# Minibinder swaps against the ComK protein of Tepidibacillus

## Sequences and site

The target is the ComK protein from Tepidibacillus, possibly one domain of it; ComK is best known as a transcription factor that switches on genetic competence in Bacillus. The binder is a 67-residue minibinder.

Target sequence: MKKNQFYPFMLKGSAFFAEPIQDRGLLLKVLYQDGTKEIFSTTAQSFLNQMIHFFGYDLVPLRKQYGQAIGKQQMVPLPLLEDWILIPLKLSNQPNGEFFTGWVVAQSMVHMEEENKSITKLFLEGNHMIYCGHRLSFCDQQIRHVALVQHRYRLLHGKGNLQLKEGRLSYFL

Starting binder sequence: DRERRRQLRAGIERAREIMRIVRRAKLAFLAANPSGSGAVEKQLDKYADMTEYFFRERLRLKRKLRR

Every structure and every verdict on binding here is computed; none is a laboratory measurement.

The target's site is largely nonpolar with a charged rim. Helical residues Y7, P8, M10, L11, F54 and F55 supply most of the greasy surface, joined by L81 and W84 from strands. Acidic residues D83 and E125 sit in nearby loops.

Two binder helices cover this surface. On helix 1, R6 forms a salt bridge with target E125 and Q7 hydrogen-bonds to it, while E3 lies close to the same acid with like charge. R14 reaches L11, L81 and W84, and I18, I21 and V22 cover M10, F54 and F55. On helix 2, M50, Y53, F54 and E57 meet Y7, M10, L11 and F54. Both chains have an F54, so each mention says whose it is.

Each round is compared with the reference, the best design so far. A variant that scores above it becomes the new reference; otherwise the reference stands.

## R14L with V22L

Both swaps are on helix 1. Binder R14 hydrogen-bonds to the backbone of target L11 and lies against L11, L81 and W84; V22 rests on target F54. The pair scores far below the reference, which stands. The model finds no reliable placement for the variant, so there are no new contacts to read. Leucine cannot make arginine's side-chain hydrogen bond, which may contribute, but the round does not separate the two swaps.

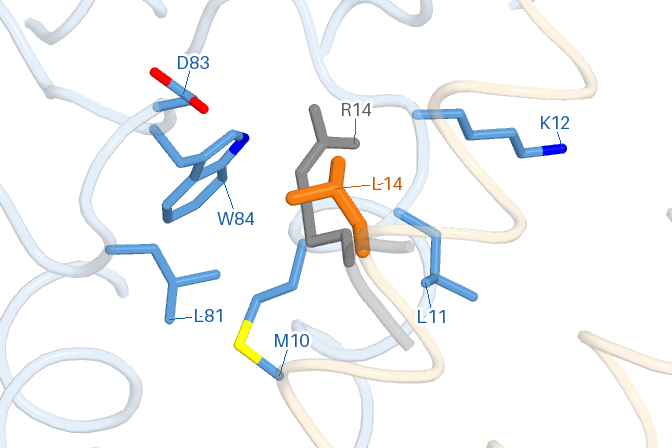
Close-up of R14L, with the old side chain in gray, the new one in orange and target residues including L11, L81 and W84 in blue. In every panel, a dashed line is a polar contact in that particular model; the discussion ignores those that don't recur across predictions.

## Q7E with Y53E

Q7, on helix 1, hydrogen-bonds to target E125. Y53, on helix 2, sits against target Y7. With glutamate at both positions, computed binding goes down sharply and the reference is kept. The predicted complex is too uncertain to give contacts. One plausible cost is negative charge: E7 would face an acid, and E53 would replace an aromatic ring beside Y7. Which matters more is unresolved.

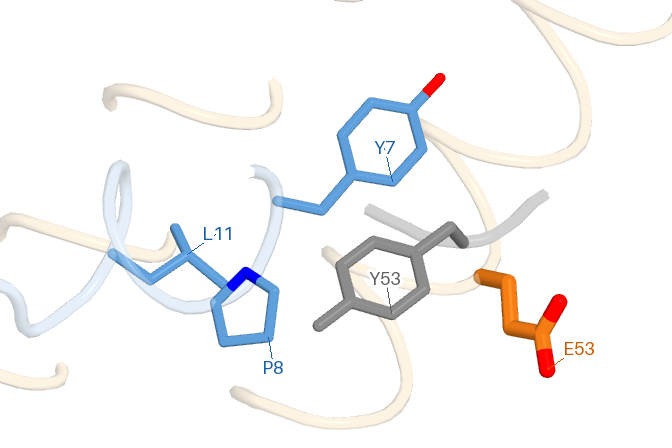
Close-up of Y53E, laid onto the earlier design's pose, near target Y7, P8 and L11.

## F54I

Binder F54, on helix 2, touches four target residues: Y7, M10, L11 and F54. Isoleucine keeps the position nonpolar but removes the ring. The swap is predicted to be strongly deleterious, and the reference does not change. No dependable pose emerges. The likely reason is lost aromatic surface, since isoleucine is smaller and has no flat face to offer Y7 and F54 of the target.

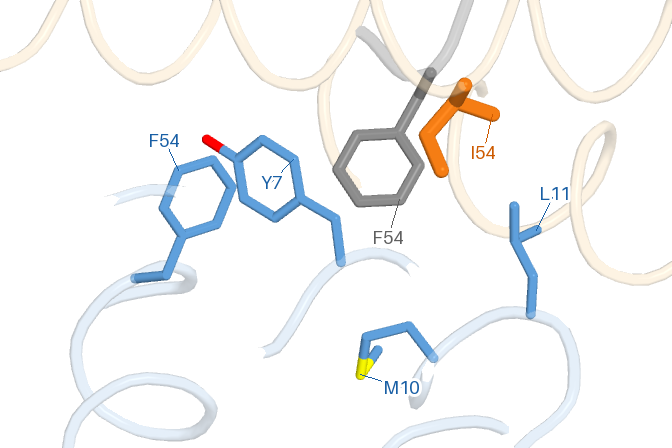
Close-up of F54I near target Y7, M10, L11 and F54.

## M50Q

M50 sits on helix 2 and lies against target F54. Glutamine is similar in length but ends in a polar amide. The variant comes out far behind in the prediction, leaving the reference in place, and its docking is unresolved. A polar group is probably a poor partner for the phenylalanine ring that methionine covers.

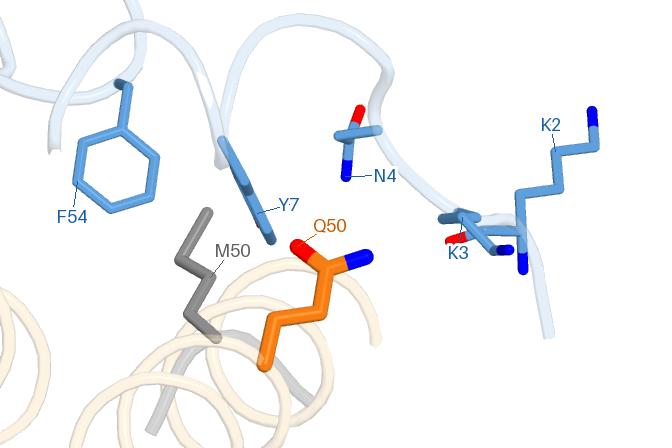
Close-up of M50Q, laid onto the earlier design's pose, near target Y7 and F54.

## G11S

G11 is on the target-facing side of helix 1, where it makes only marginal contact with target L11. Serine adds a small hydroxyl. The swap scores far above the reference and is carried forward, so every later round starts from a binder with S11.

S11 now hydrogen-bonds to the backbone of target L11, and E17, farther along the helix, gains contact with L81. The new hydrogen bond is the likeliest source of the gain. Serine also makes a helix less flexible than glycine does, which may help.

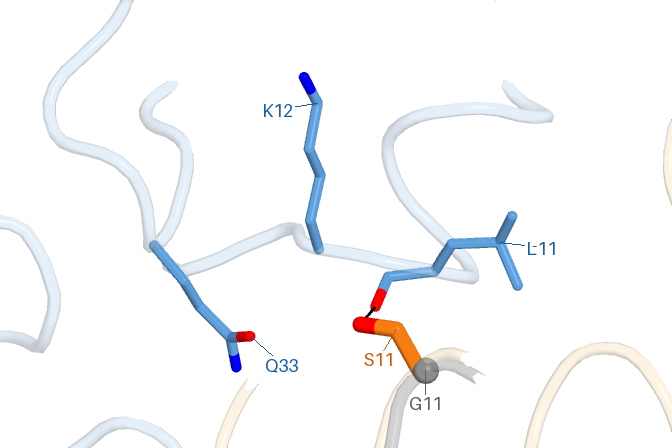
Close-up of G11S near target L11, K12 and Q33.

## Y53L

In the new reference, Y53 touches target P8 as well as Y7. Leucine keeps a nonpolar side chain there but drops both the ring and the hydroxyl. In silico it underperforms by a wide margin, and the reference holds. The model does not settle on a binding pose. As this is a single swap, the loss belongs to position 53: general greasiness does not seem to replace tyrosine's aromatic surface.

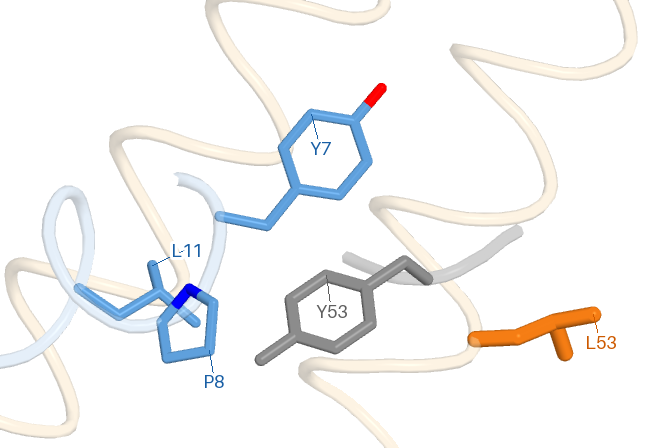
Close-up of Y53L, laid onto the earlier design's pose, near target Y7, P8 and L11.

## E3N with E57N

E3, near the start of helix 1, is close to target E125 with the same charge. E57, on helix 2, lies against target L11. Asparagine at both positions removes two negative charges. The pair scores below the reference, a plain loss rather than a large one, and is not kept.

N3 has no lasting target contact, while N57 still touches L11. R14 gains a hydrogen bond to the backbone of M10 but loses its packing against L11, which may account for some of the drop. Relieving the apparent repulsion at E125 brings no net benefit in this pairing.

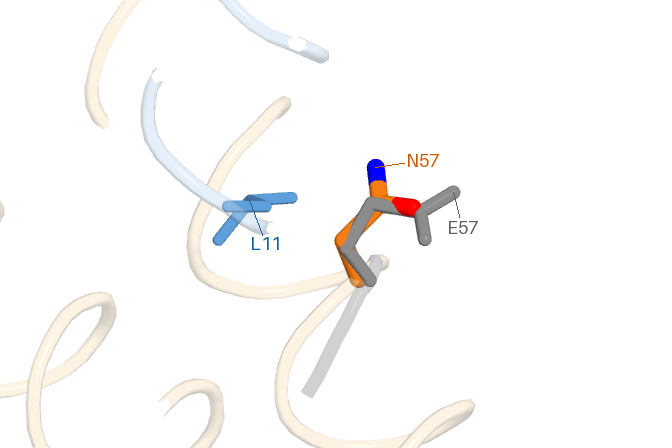
Close-up of E57N near target L11.

## M50L

M50 is swapped again, this time for another nonpolar residue. The methionine still covers target F54. Predicted binding falls heavily and the reference remains. Once more there is no trustworthy pose. Leucine is shorter and branched, so it may not cover the ring as methionine's long, flexible chain does; being nonpolar is apparently not enough here.

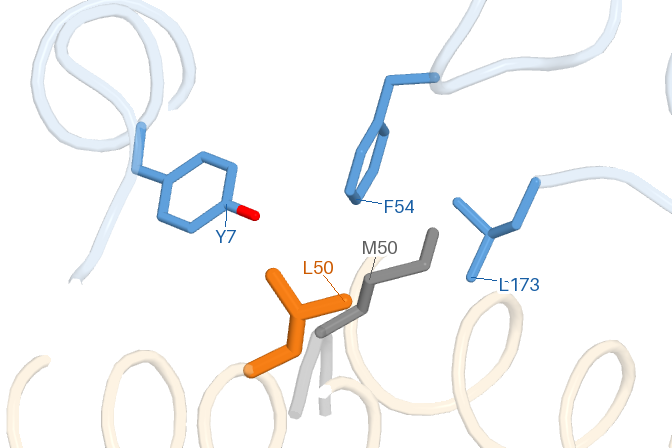
Close-up of M50L near target Y7, F54 and L173.

## R14H with R20N

R14 still bonds to the backbone of target L11 and packs on L11, L81 and W84. R20, also on helix 1, has no steady target contact. The double swap is predicted to be highly deleterious, so the reference is unchanged.

H14 keeps all three packing contacts, but its hydrogen bond moves to the backbone of M10. Elsewhere, E17 comes close to target E82 with like charge, Y53 loses P8, and E3 is no longer near E125. The new like-charge approach may hurt, though these modest changes do not fully explain so large a drop.

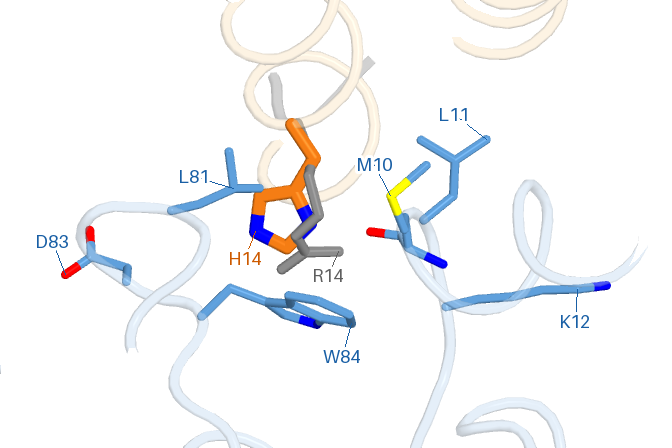
Close-up of R14H near target M10, L11, L81 and W84.

## K46Y

K46, on helix 2, makes no steady contact with the target. Tyrosine brings a large aromatic side chain. The variant ranks far below the reference and is dropped. Y46 does gain a contact, lying against target K3, and no other contact is seen to change. The contacts therefore leave the loss unexplained; an added contact does not guarantee a better prediction.

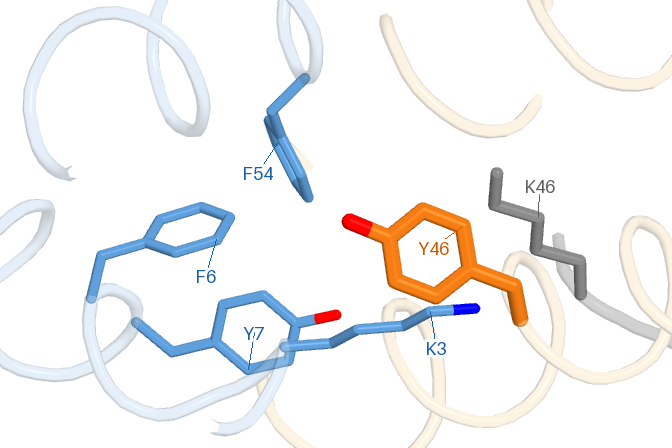
Close-up of K46Y near target K3, F6, Y7 and F54.

## A28V with Y53I

A28, late in helix 1, has no steady target contact, whereas Y53 covers Y7 and P8. Valine and isoleucine are both branched and nonpolar. Together they come out far behind in the prediction, and the reference stays. The pose cannot be read with confidence. Loss of the tyrosine ring is a reasonable suspect, but A28V may contribute too.

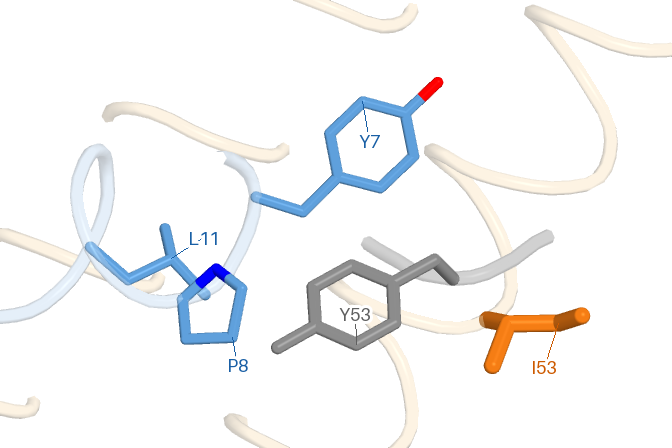
Close-up of Y53I, laid onto the earlier design's pose, near target Y7, P8 and L11.

## F54E

Binder F54 still meets Y7, M10, L11 and F54 of the target. Glutamate replaces its ring with a charged chain. Computed binding goes down by a large amount, with no change of reference. The variant has no well-defined complex. Placing a negative charge against this nonpolar patch, with no ring to cover it, probably explains the result.

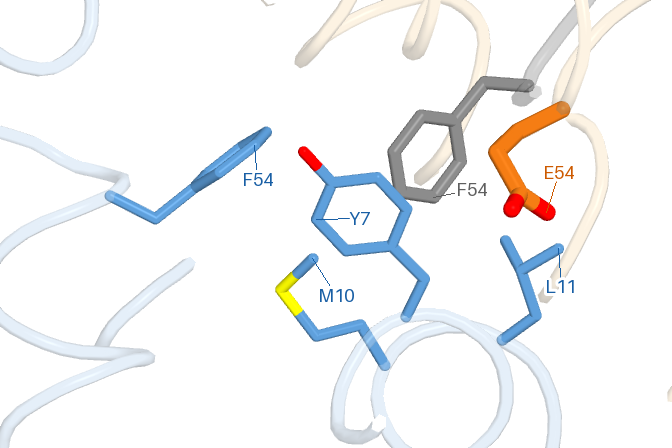
Close-up of F54E, laid onto the earlier design's pose, near target Y7, M10, L11 and F54.

## I21L with K46P

I21, on helix 1, packs on target F55; K46, on helix 2, remains free of steady contacts. Leucine is a mild change, while proline is a drastic one within a helix. The pair underperforms badly in silico, and the reference stands.

L21 keeps F55 and adds L81, while P46 touches nothing steadily. The whole pose shifts: D49 hydrogen-bonds to target Y7 and M50 reaches Y7, but I18 and binder F54 both lose target F54. Proline disfavors a regular helix, so K46P may drive the shift, though the pairing leaves this unproven.

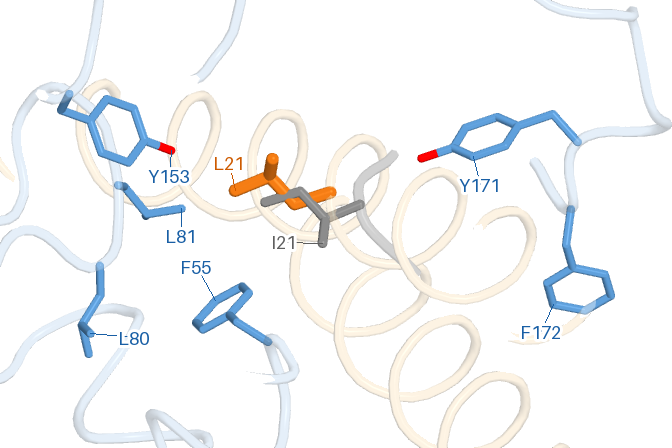
Close-up of I21L near target F55, L80 and L81.

## Q7S with R14M

Q7 hydrogen-bonds to target E125, and R14 bonds to the backbone of L11 while packing on L11, L81 and W84. Serine is shorter than glutamine; methionine is long but uncharged. The variant scores far below the reference, which is retained. Its placement is too uncertain to list contacts. Methionine cannot supply arginine's hydrogen bond, and serine has less reach toward E125, so either swap could be at fault.

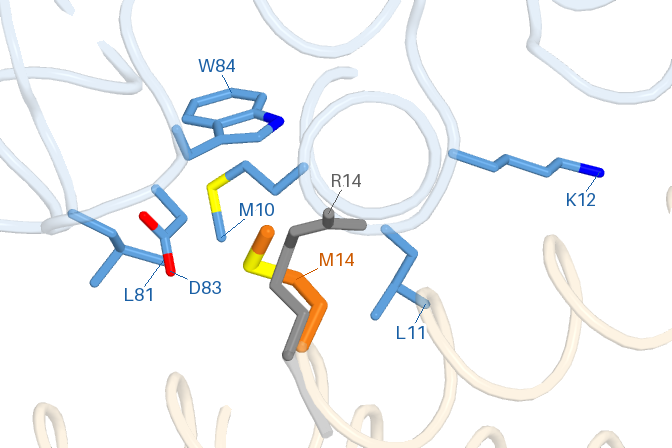
Close-up of R14M near target M10, L11, L81 and W84.

## F54A

Alanine cuts binder F54, with its contacts to target Y7, M10, L11 and F54, back to a single methyl group. The swap is predicted to be severely deleterious and the reference is kept. No stable arrangement is predicted. The probable cause is simple loss of size and aromatic surface at a position that touches four target residues.

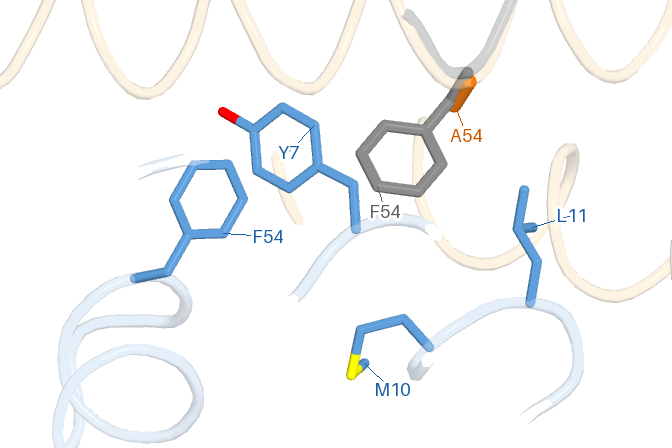
Close-up of F54A near target Y7, M10, L11 and F54.

## I18M

I18, midway along helix 1, packs on M10, F54, F55 and L81 of the target. Methionine is also nonpolar, but longer and unbranched. The variant falls far short of the reference in the prediction and is not adopted.

M18 keeps only M10. M50 gains Y7, but binder F54 loses target F54. The likely reason is the lost nonpolar contact, with isoleucine's compact, branched shape suiting this spot better.

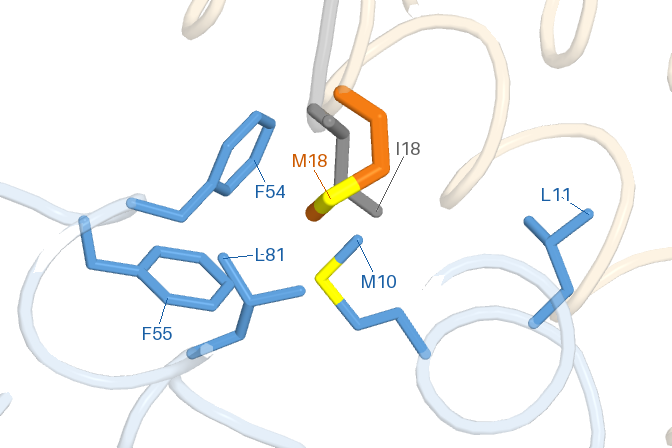
Close-up of I18M near target M10, L11, F54, F55 and L81.

## I21N with A25Q

Both swaps are on helix 1. I21 packs on target F55, and A25 has no steady target contact. Each change brings in a polar amide. The pair comes out ahead of the reference, a plain gain, and replaces it.

N21 still packs on F55. Q25 hydrogen-bonds to the backbone of target F54 and also packs on F55. R14's hydrogen bond moves from the backbone of L11 to that of M10, R14 and E17 both lose L81, and E17 now sits near D83 with like charge. The contacts made by Q25 probably help offset those losses, but the benefit cannot be assigned to either swap alone.

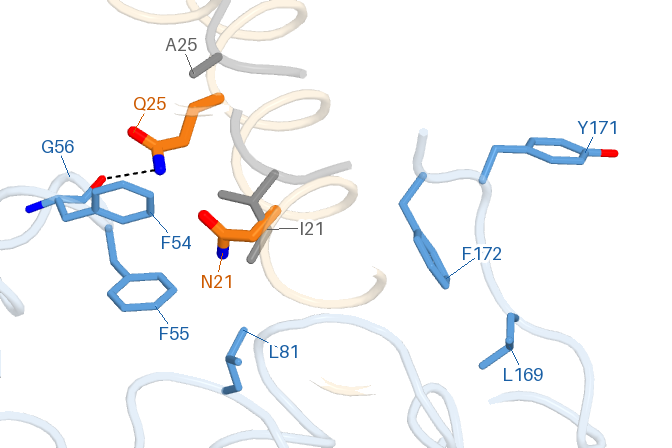
Close-up of I21N and A25Q near target F54, F55 and G56.

## The resulting design

The best design combines G11S, I21N and A25Q, and scores far above the starting binder in the prediction.

Final binder sequence: DRERRRQLRASIERAREIMRNVRRQKLAFLAANPSGSGAVEKQLDKYADMTEYFFRERLRLKRKLRR

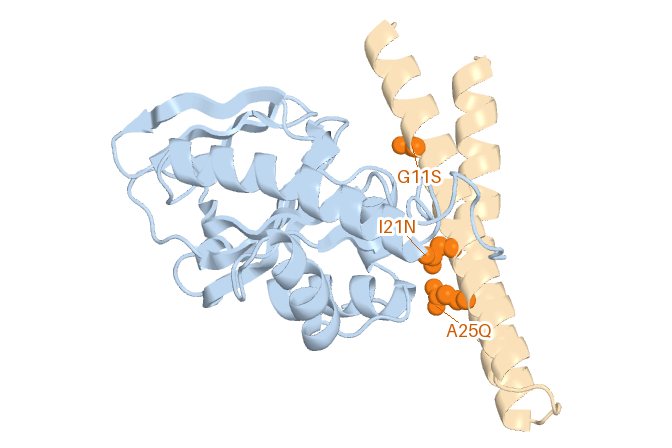
The whole final complex, with the target in pale blue, the binder in pale orange and the side chains that differ from the start as orange spheres.

## What this target wants from a binder

The predictions favor an aromatic anchor on helix 2. Binder F54 covers Y7, M10, L11 and F54 of the target, and isoleucine, alanine and glutamate all fail there as single swaps. Y53 beside it should stay tyrosine: leucine fails alone, and isoleucine and glutamate fail in pairs. M50 also appears specific, since neither glutamine nor leucine replaces it against target F54.

On helix 1, the predictions favor isoleucine at 18 over methionine. R14 is best left as arginine, which can both pack and hydrogen-bond, though leucine, histidine and methionine were each tried only alongside another swap. Near the acidic E125, R6 supplies a fitting positive charge, and Q7 is best kept, again on paired evidence only.

Small polar additions can pay off where they meet exposed backbone. Serine at 11 is the clearest case, because it was tested alone. Asparagine at 21 and glutamine at 25 are favored as a pair, with their separate shares unknown.

What to avoid is charge or lost aromatic surface against the Y7 and F54 patch, and changes at K46, where tyrosine fails alone and proline fails in a pair. Removing E3's like charge near E125 is not a dependable gain either, as its only test was paired with E57N and scored lower.